# Shaping an antibody interface against a DUF1456 protein

The target is a DUF1456 family protein from Moraxellaceae: MNNNYIFQRLLATFDLSRDHELTAKVFELGGQRSEVSKSLVKAWRTHDVSSRYYKPMRDDALESFLDGLQEASKQGLITIYINEGSDD

The starting binder is an antibody Fv: VH: QVQLVESGGGVVQPGRSLRLSCAASGFGFSMAYMHWVRQAPGKGLEWVAVMRQDDGEKDYVDSVKGRFTISRDNSKNTLYLQMNRLRAEDTAVYYCARSNYVISLKFNRGYIIGVDVWGQGTTVTVSS VL: DIQMTQSPSSLSASVGDRVTITCRASQGIGNRFGWYQQKPGKAPKRLIYAVKRLESGVPSRFSGSGSGTEFTLTISSVQPEDFVTYYCLQSRSSPYTFGGGTKVEIK

Co-folded model of the target and the binder:
């Protein structure tokens, strides 16, 4: 299990896999020092190390993504819910 | 504290131009879809324009296409609406608004659903 | 374009009444639907998103229901501060469209 695999699982859980631009902005909000491009997000989703498109995701990049999700939630930019609505 | 503050409204003659500004604070502006919504005196709400992150995809209500341009400067946390060839029917309060991304973990699905934060509006009056 | 038909355009109620407002979409919009409240002279605020999810700080007397093309806002026991105007919004596809509004008036 590598960081790319964990990243792919997170994107699938939050339905971010097809929105590379939104995903790149999450890194920015998390304090990622360098600009994260849509193509780099796509490369980090490639978890098969034998693929020619594979680029290893470093620990600090994954940490920036997680920090960005937390900050987006604090700012109301992302809202997460489990149930479809309130039950009586 | 998340806040949107519009400015640049005024009274102008038909055919003239105005540029509205919306100053954003308290959130990662570059991550948000941004909108303009207007309300003519005594009338309902009308969505005018949307802009995705950065200077990307934009869309407009048909009545303003070719006349209005939405833009943003992420380095200044500011949204703009350039309004050219103004008409009397463009008279309204113009609101700046933000969208948020809503995620259902039950279905692992995310959506942009409407707008969650509004400014207080700036008034544009187009009259002779 | 998706048309939103909101009804009624106005209604009268007494404090404590149950109030129901309906919006119909010209085509299916999934959960890309919300309800907004606007007090006179103020910007609108979102009450409900994703058909039935209450915004933080919105009283539990407000509820949303519906699916497909028909959606309902219910106020179970209307309070003095609720006599204002309500709008629905579809955000399934651009251009986004509001309903025509419902003014809730004190009887």
């Amino acid at each position: 299990m590598n960081n790319n695999y964990i990243f792919q699982r997170l994107l699938a859980t939050f339905d971010l896999s097809r929105d590379h631009e939104l995903t790149a902005k999450v890194f920015e909000l998390g304090g990622q020092r360098s600009e994260v491009s849509k193509s780099l997000v796509k490369a980090w989703r490639t978890h098969d190390v034998s693929s020619r498109y594979y680029k290893p995701m470093r620990d600090d990049a994954l940490e920036s993504f997680l920090d960005g999700l937390q900050e987006a939630s604090k700012q109301g930019l992302i809202t997460i819910y489990i149930n479809e609505g309130s039950d009586d | 504290q998340v806040q949107l503050v519009e400015s640049g409204g005024g009274v102008v003659q038909p055919g003239r131009s105005l540029r509205l500004s919306c100053a954003a604070s308290g959130f990662g502006f570059s991550m948000a879809y941004m909108h303009w919504v207007r309300q003519a005196p005594g009338k309902g709400l009308e969505w005018v324009a949307v802009m995705r992150q950065d200077d990307g995809e934009k869309d407009y209500v048909d009545s303003v296409k070719g006349r209005f341009t939405i833009s943003r400067d992420n380095s200044k946390n500011t949204l703009y609406l350039q309004m050219n060839r103004l008409r009397a029917e463009d008279t309204a309060v113009y609101y700046c608004a933000r969208s948020n991304y809503v995620i259902s973990l039950k279905f692992n699905r995310g959506y942009i659903i409407g707008v969650d934060v509004w400014g207080q509006g700036t008034t544009v009056t187009v009259s002779s | 374009d998706i048309q939103m038909t909101q009804s009624p355009s106005s209604l009268s109620a007494s404090v404590g009444d149950r109030v129901t407002i309906t919006c119909r979409a010209s085509q299916g919009i999934g959960n890309r639907f919300g309800w907004y409240q606007q007090k006179p002279g103020k910007a609108p605020k979102r009450l409900i998103y994703a058909v039935k999810r209450l915004e933080s700080g919105v009283p539990s007397r407000f509820s949303g229901s519906g699916s497909g093309t028909e959606f309902t806002l219910t106020i179970s026991s209307v309070q003095p501060e609720d006599f204002v105007t309500y709008y629905c919004l579809q955000s399934r596809s651009s251009p986004y469209t509001f309903g025509g509004g419902t003014k809730v008036e004190i009887k």

The site combines a helical surface, including target L22, K25, V26, L29 and Q75, with a strand running from I78 to I82 and an acidic tail. The binder's CDR-H1 lies against the helices, while CDR-H3 pairs with the strand through backbone hydrogen bonds.

Binder residues are marked HC (heavy chain) or LC (light chain), and unmarked residues belong to the target. Numbering is sequential along each chain. Every structure and effect on binding described here is computed rather than measured.

## Charged residues at the rim

Step 1 introduces HC D116K, which is predicted to underperform the starting design by a wide margin. The aspartate only grazes target G76, and the mutant cannot be placed reliably on the target. So slight a contact does not explain the loss, although the charge reversal may disturb the base of CDR-H3.

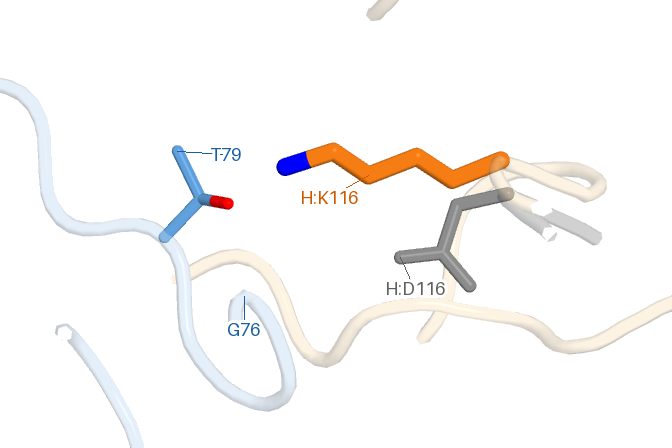
HC D116K near target G76 and T79, with the old side chain in gray, the new one in orange and target residues in blue. Each close-up shows one of several predicted models, with close polar atoms joined by dashes; the text follows the consensus of the predictions, so the two can differ.

Step 2 makes LC R53D, and the predicted consequence for complex formation is a large loss. The arginine rests on target Y81 and hydrogen-bonds to the E84 backbone, whereas the mutant has no dependable binding geometry. A short, negative side chain is plausibly a poor neighbor for the aromatic ring and acidic tail. The starting design remains the current lead.

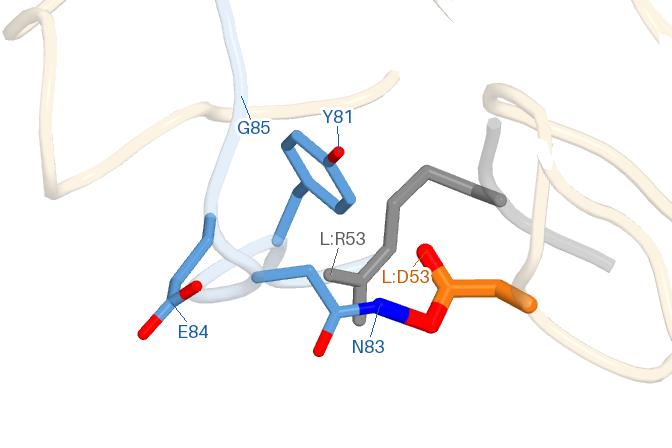
LC R53D beside target Y81, N83, E84 and G85.

## The CDR-H3 loop

In step 3, predicted affinity following HC S104A+L105V+N108R+R109G turns out lower. In the lead, HC S104 touches target Y81, HC L105 lies against F14, I80 and I82, HC N108 meets T13, and HC R109 brushes D15. The variant yields no trustworthy complex, so the loss cannot be traced to one mutation. The set is dropped.

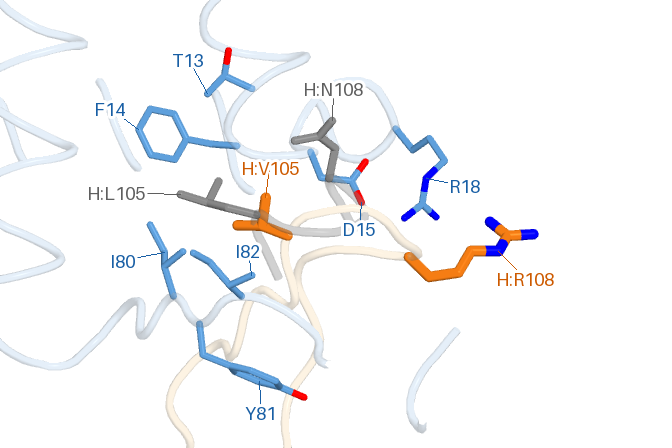
HC L105V and HC N108R with target residues including T13, F14, I80 and I82.

## CDR-H1 and the helical surface

Step 4 tests HC S30K, which is predicted to fall short of the current lead. Serine contacts target K25 and hydrogen-bonds to E28. Lysine touches both and forms a salt bridge with E28, but the cost of holding a flexible, positive side chain beside K25 may outweigh that attraction. Serine stays.

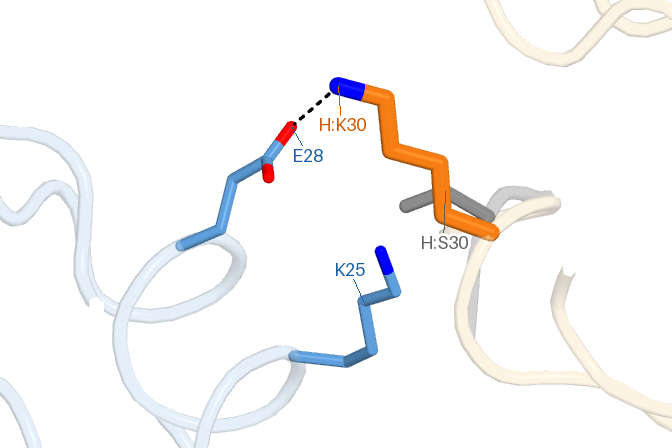
HC S30K beside target K25 and E28.

Step 5 makes HC M31F, with a predicted gain in complex formation. Methionine sits among target L22, K25, V26, A72, L77 and I78. Phenylalanine occupies the same pocket, exchanging V26 for L29, and its broad, rigid ring probably fills this largely hydrophobic space better. Elsewhere, LC R53 gains a hydrogen bond to the I82 backbone and HC F27 loses touch with L77. This variant becomes the current lead.

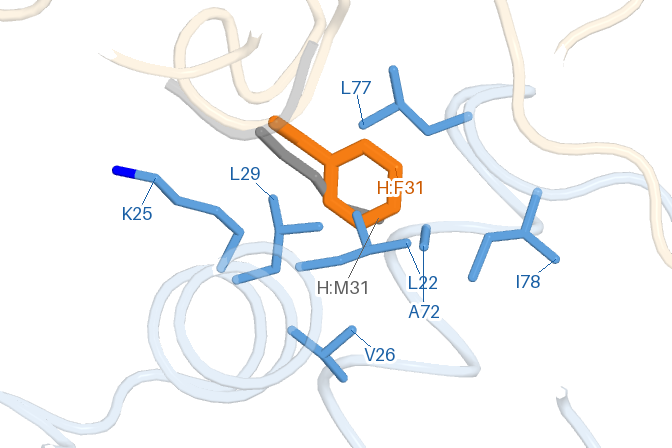
HC M31F among target L22, K25, V26, L29, A72, L77 and I78.

## Along the strand and tail

In step 6, computed affinity following LC Y49L is essentially unchanged. The framework tyrosine lies against target T79, whereas leucine only skims Y81. LC N31 trades its hydrogen bond to Y81 for contact with S86, HC N100 loses its bond to the G76 backbone, and HC S104 leaves Y81. The rearrangement brings no clear advantage, and tyrosine is retained.

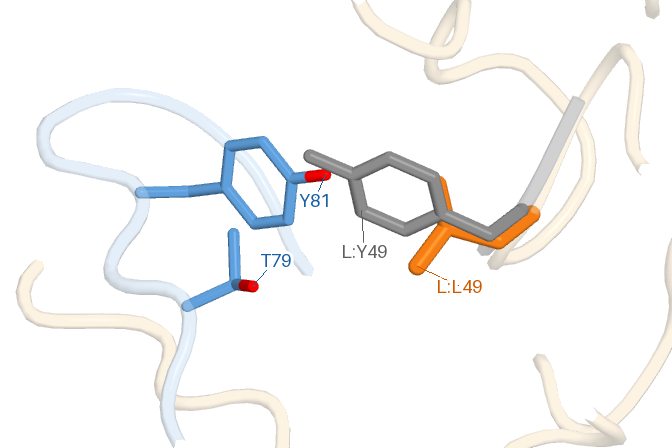
LC Y49L near target T79 and Y81.

Step 7 applies HC N108R+R109G, a pair predicted to perform far below the current lead. In that lead, HC N108 touches target T13 and HC R109 forms a salt bridge with D15. The variant finds no convincing position and is discarded. Arginine may crowd T13, or glycine may loosen the loop, but the two effects cannot be separated.

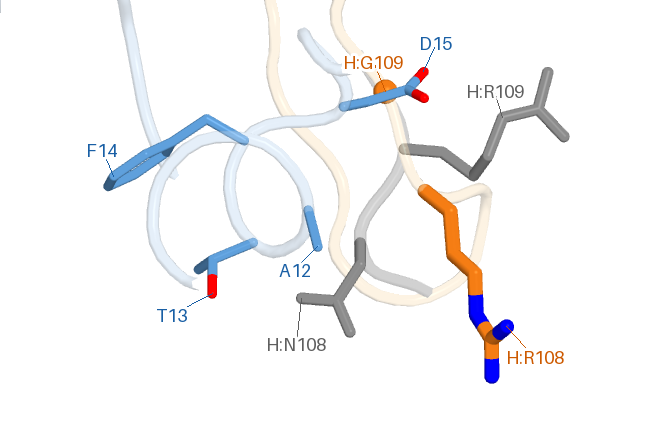
HC N108R+R109G laid onto the earlier design's pose, with target A12, T13, F14 and D15.

Step 8 introduces HC F107K, and the modelled effect on complex formation is a gain. Phenylalanine scarcely reaches target N83, while lysine contacts D88. A positive side chain probably suits the acidic tail better than a ring with little to rest on. The mutation is carried forward.

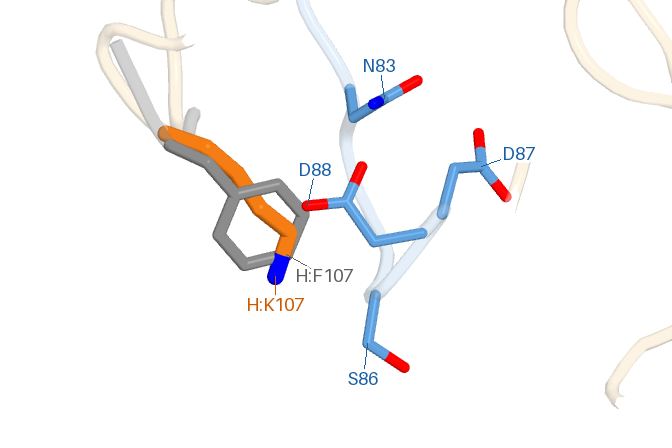
HC F107K with target N83, S86, D87 and D88.

In step 9, predicted affinity following HC K106L + LC R53V turns out higher. HC K106 touches target N83, and the leucine instead meets I82 and E84. LC V53 preserves the contact with Y81, suggesting that this position does not need a positive charge. HC K107 also gains salt bridges with E84 and D87, and LC Y49 shifts from T79 to Y81. Both mutations enter the current lead, with their separate contributions unknown.

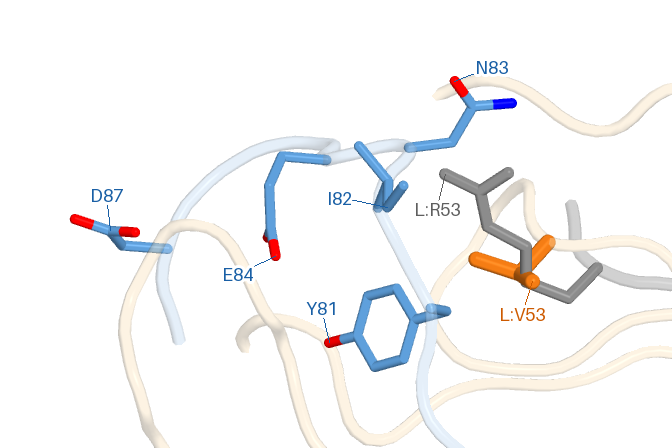
LC R53V with target Y81, I82, N83, E84 and D87.

Step 10 tests HC L105V alone, and it is predicted to roughly match the current lead. Both side chains contact target I80 and I82, and the backbone hydrogen bond with Y81 persists. Valine adds packing against Y81, while HC I103 loses contact with I78. Either aliphatic residue appears to support the strand pairing, and leucine stays.

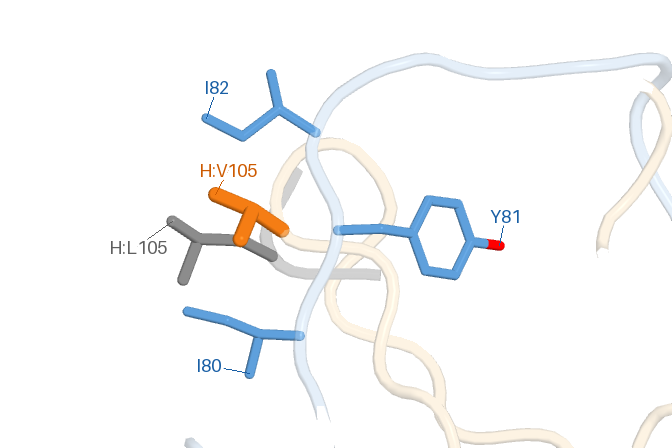
HC L105V against target I80, Y81 and I82.

## Across CDR-H1 and CDR-H3

Step 11 combines HC S30G+V102M+R109Y+Y111V, with a large predicted loss in complex formation. In the lead, HC S30 touches target K25 and HC V102 rests on Y81. HC R109 now forms a salt bridge with D88, which HC Y111 also contacts. The variant's placement is too uncertain to show which change matters, and none is kept.

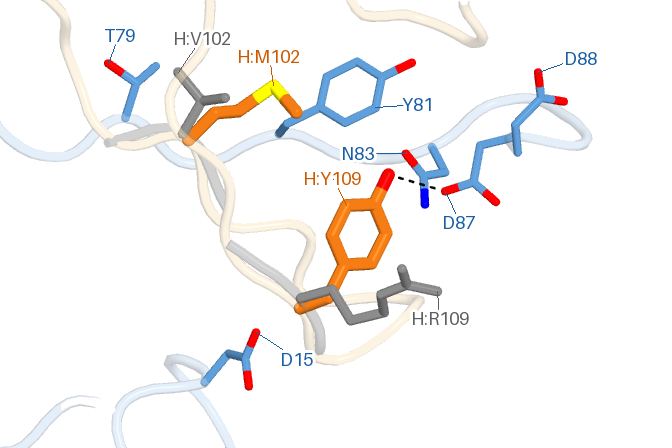
HC R109Y and HC V102M with target residues including D15, T79, Y81 and D88.

In step 12, computed affinity following HC Y101H turns out much lower. Tyrosine nestles against target L16, L22 and I78 and hydrogen-bonds to the backbone of F14 and D15, while its own backbone pairs with L77 and T79. With histidine, no reliable complex emerges. The smaller, more polar ring probably cannot both fill the hydrophobic space and reach the backbone beyond it. Tyrosine is retained.

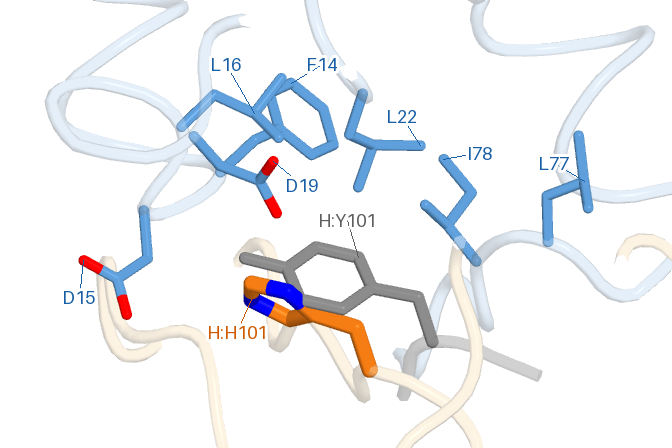
HC Y101H among target F14, D15, L16, D19, L22, L77 and I78.

Step 13 applies HC G28S+R109H, which is predicted to underperform the current lead. Serine preserves glycine's backbone hydrogen bond to target Q75. Histidine replaces arginine's salt bridge to D88 with packing and a hydrogen bond at D15, and HC F31 gains contact with V26. These exchanges do not clearly account for the decline. The pair is dropped.

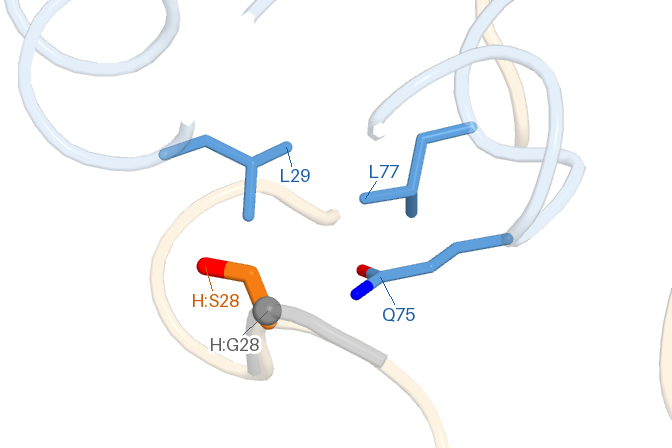
HC G28S near target L29, Q75 and L77.

Step 14 makes HC G26L+F27W+S30F+Y101M, and the predicted consequence for complex formation is a severe loss. In the lead, HC G26 grazes target Q75, HC F27 lies against it, and HC S30 meets K25. The set enlarges all three and removes the ring and hydroxyl of HC Y101, leaving no credible bound arrangement. Losing tyrosine is a plausible cause, given step 12, but crowding in CDR-H1 may contribute. The current lead stands.

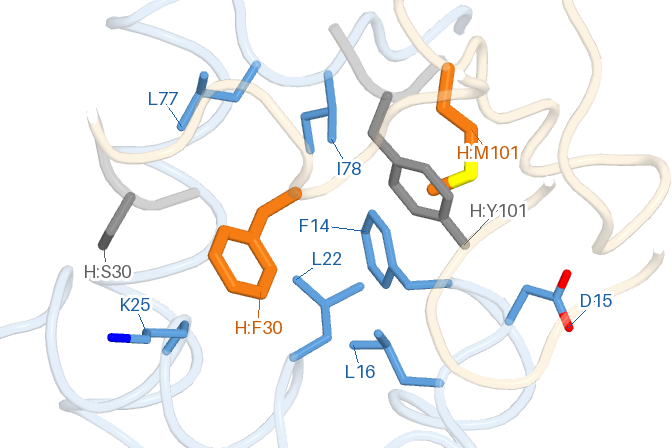
HC Y101M and HC S30F with target residues including F14, D15, L22, K25 and I78.

In step 15, predicted affinity following HC G28T+L106G+R109E + LC V53Q turns out higher. HC T28 keeps the backbone hydrogen bond to target Q75, bonds to it through the side chain as well, and touches L29. HC G106 gives up leucine's contacts with I82 and E84, and HC E109 loses the D88 salt bridge and merely brushes D15. LC Q53 still rests on Y81.

Nearby, HC F31 gains V26, HC L105 exchanges packing on I82 for a backbone bond with N83, HC K107 shifts its packing from E84 to N83, and HC S104 loses a hydrogen bond to E84. Threonine's hydroxyl and methyl groups seem well matched to Q75 and L29, but the gain belongs to the whole set, which is kept.

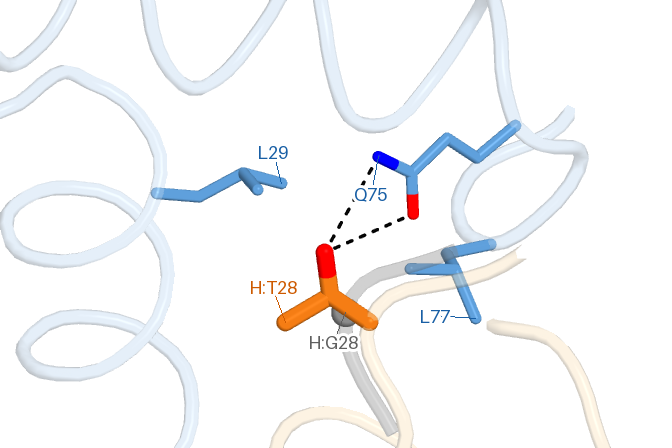
HC G28T near target L29, Q75 and L77.

## The whole interface

The best design carries HC G28T+M31F+K106G+F107K+R109E + LC R53Q. It is predicted to bind far better than the starting design, and its interface is modelled with confidence.

Its sequence is: VH: QVQLVESGGGVVQPGRSLRLSCAASGFTFSFAYMHWVRQAPGKGLEWVAVMRQDDGEKDYVDSVKGRFTISRDNSKNTLYLQMNRLRAEDTAVYYCARSNYVISLGKNEGYIIGVDVWGQGTTVTVSS VL: DIQMTQSPSSLSASVGDRVTITCRASQGIGNRFGWYQQKPGKAPKRLIYAVKQLESGVPSRFSGSGSGTEFTLTISSVQPEDFVTYYCLQSRSSPYTFGGGTKVEIK

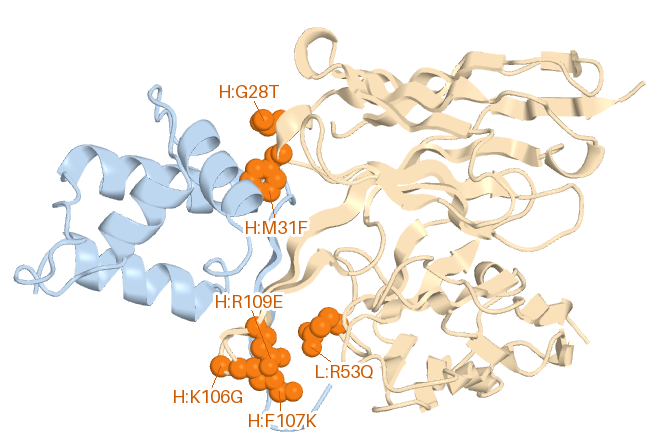
The final complex, with the target in pale blue, the binder in pale orange and side chains that differ from the start as orange spheres.

The predictions favor a binder whose CDR-H3 pairs with the target strand through the backbones of HC Y101, I103 and L105. They favor tyrosine at HC 101, where it combines hydrophobic packing with hydrogen bonding, and accept leucine or valine at HC 105. Single mutations support phenylalanine at HC 31 for the helical pocket and lysine at HC 107 for the acidic tail. Threonine at HC 28 fits beside Q75 and L29, although its evidence comes only from a combination.

LC 53 can cover target Y81 with arginine, valine or glutamine, and a salt bridge from HC 109 appears dispensable. The changes to avoid, by these predictions, are aspartate at LC 53, lysine at HC 30 or HC 116, the HC N108R+R109G pair, and loss of the tyrosine at HC 101.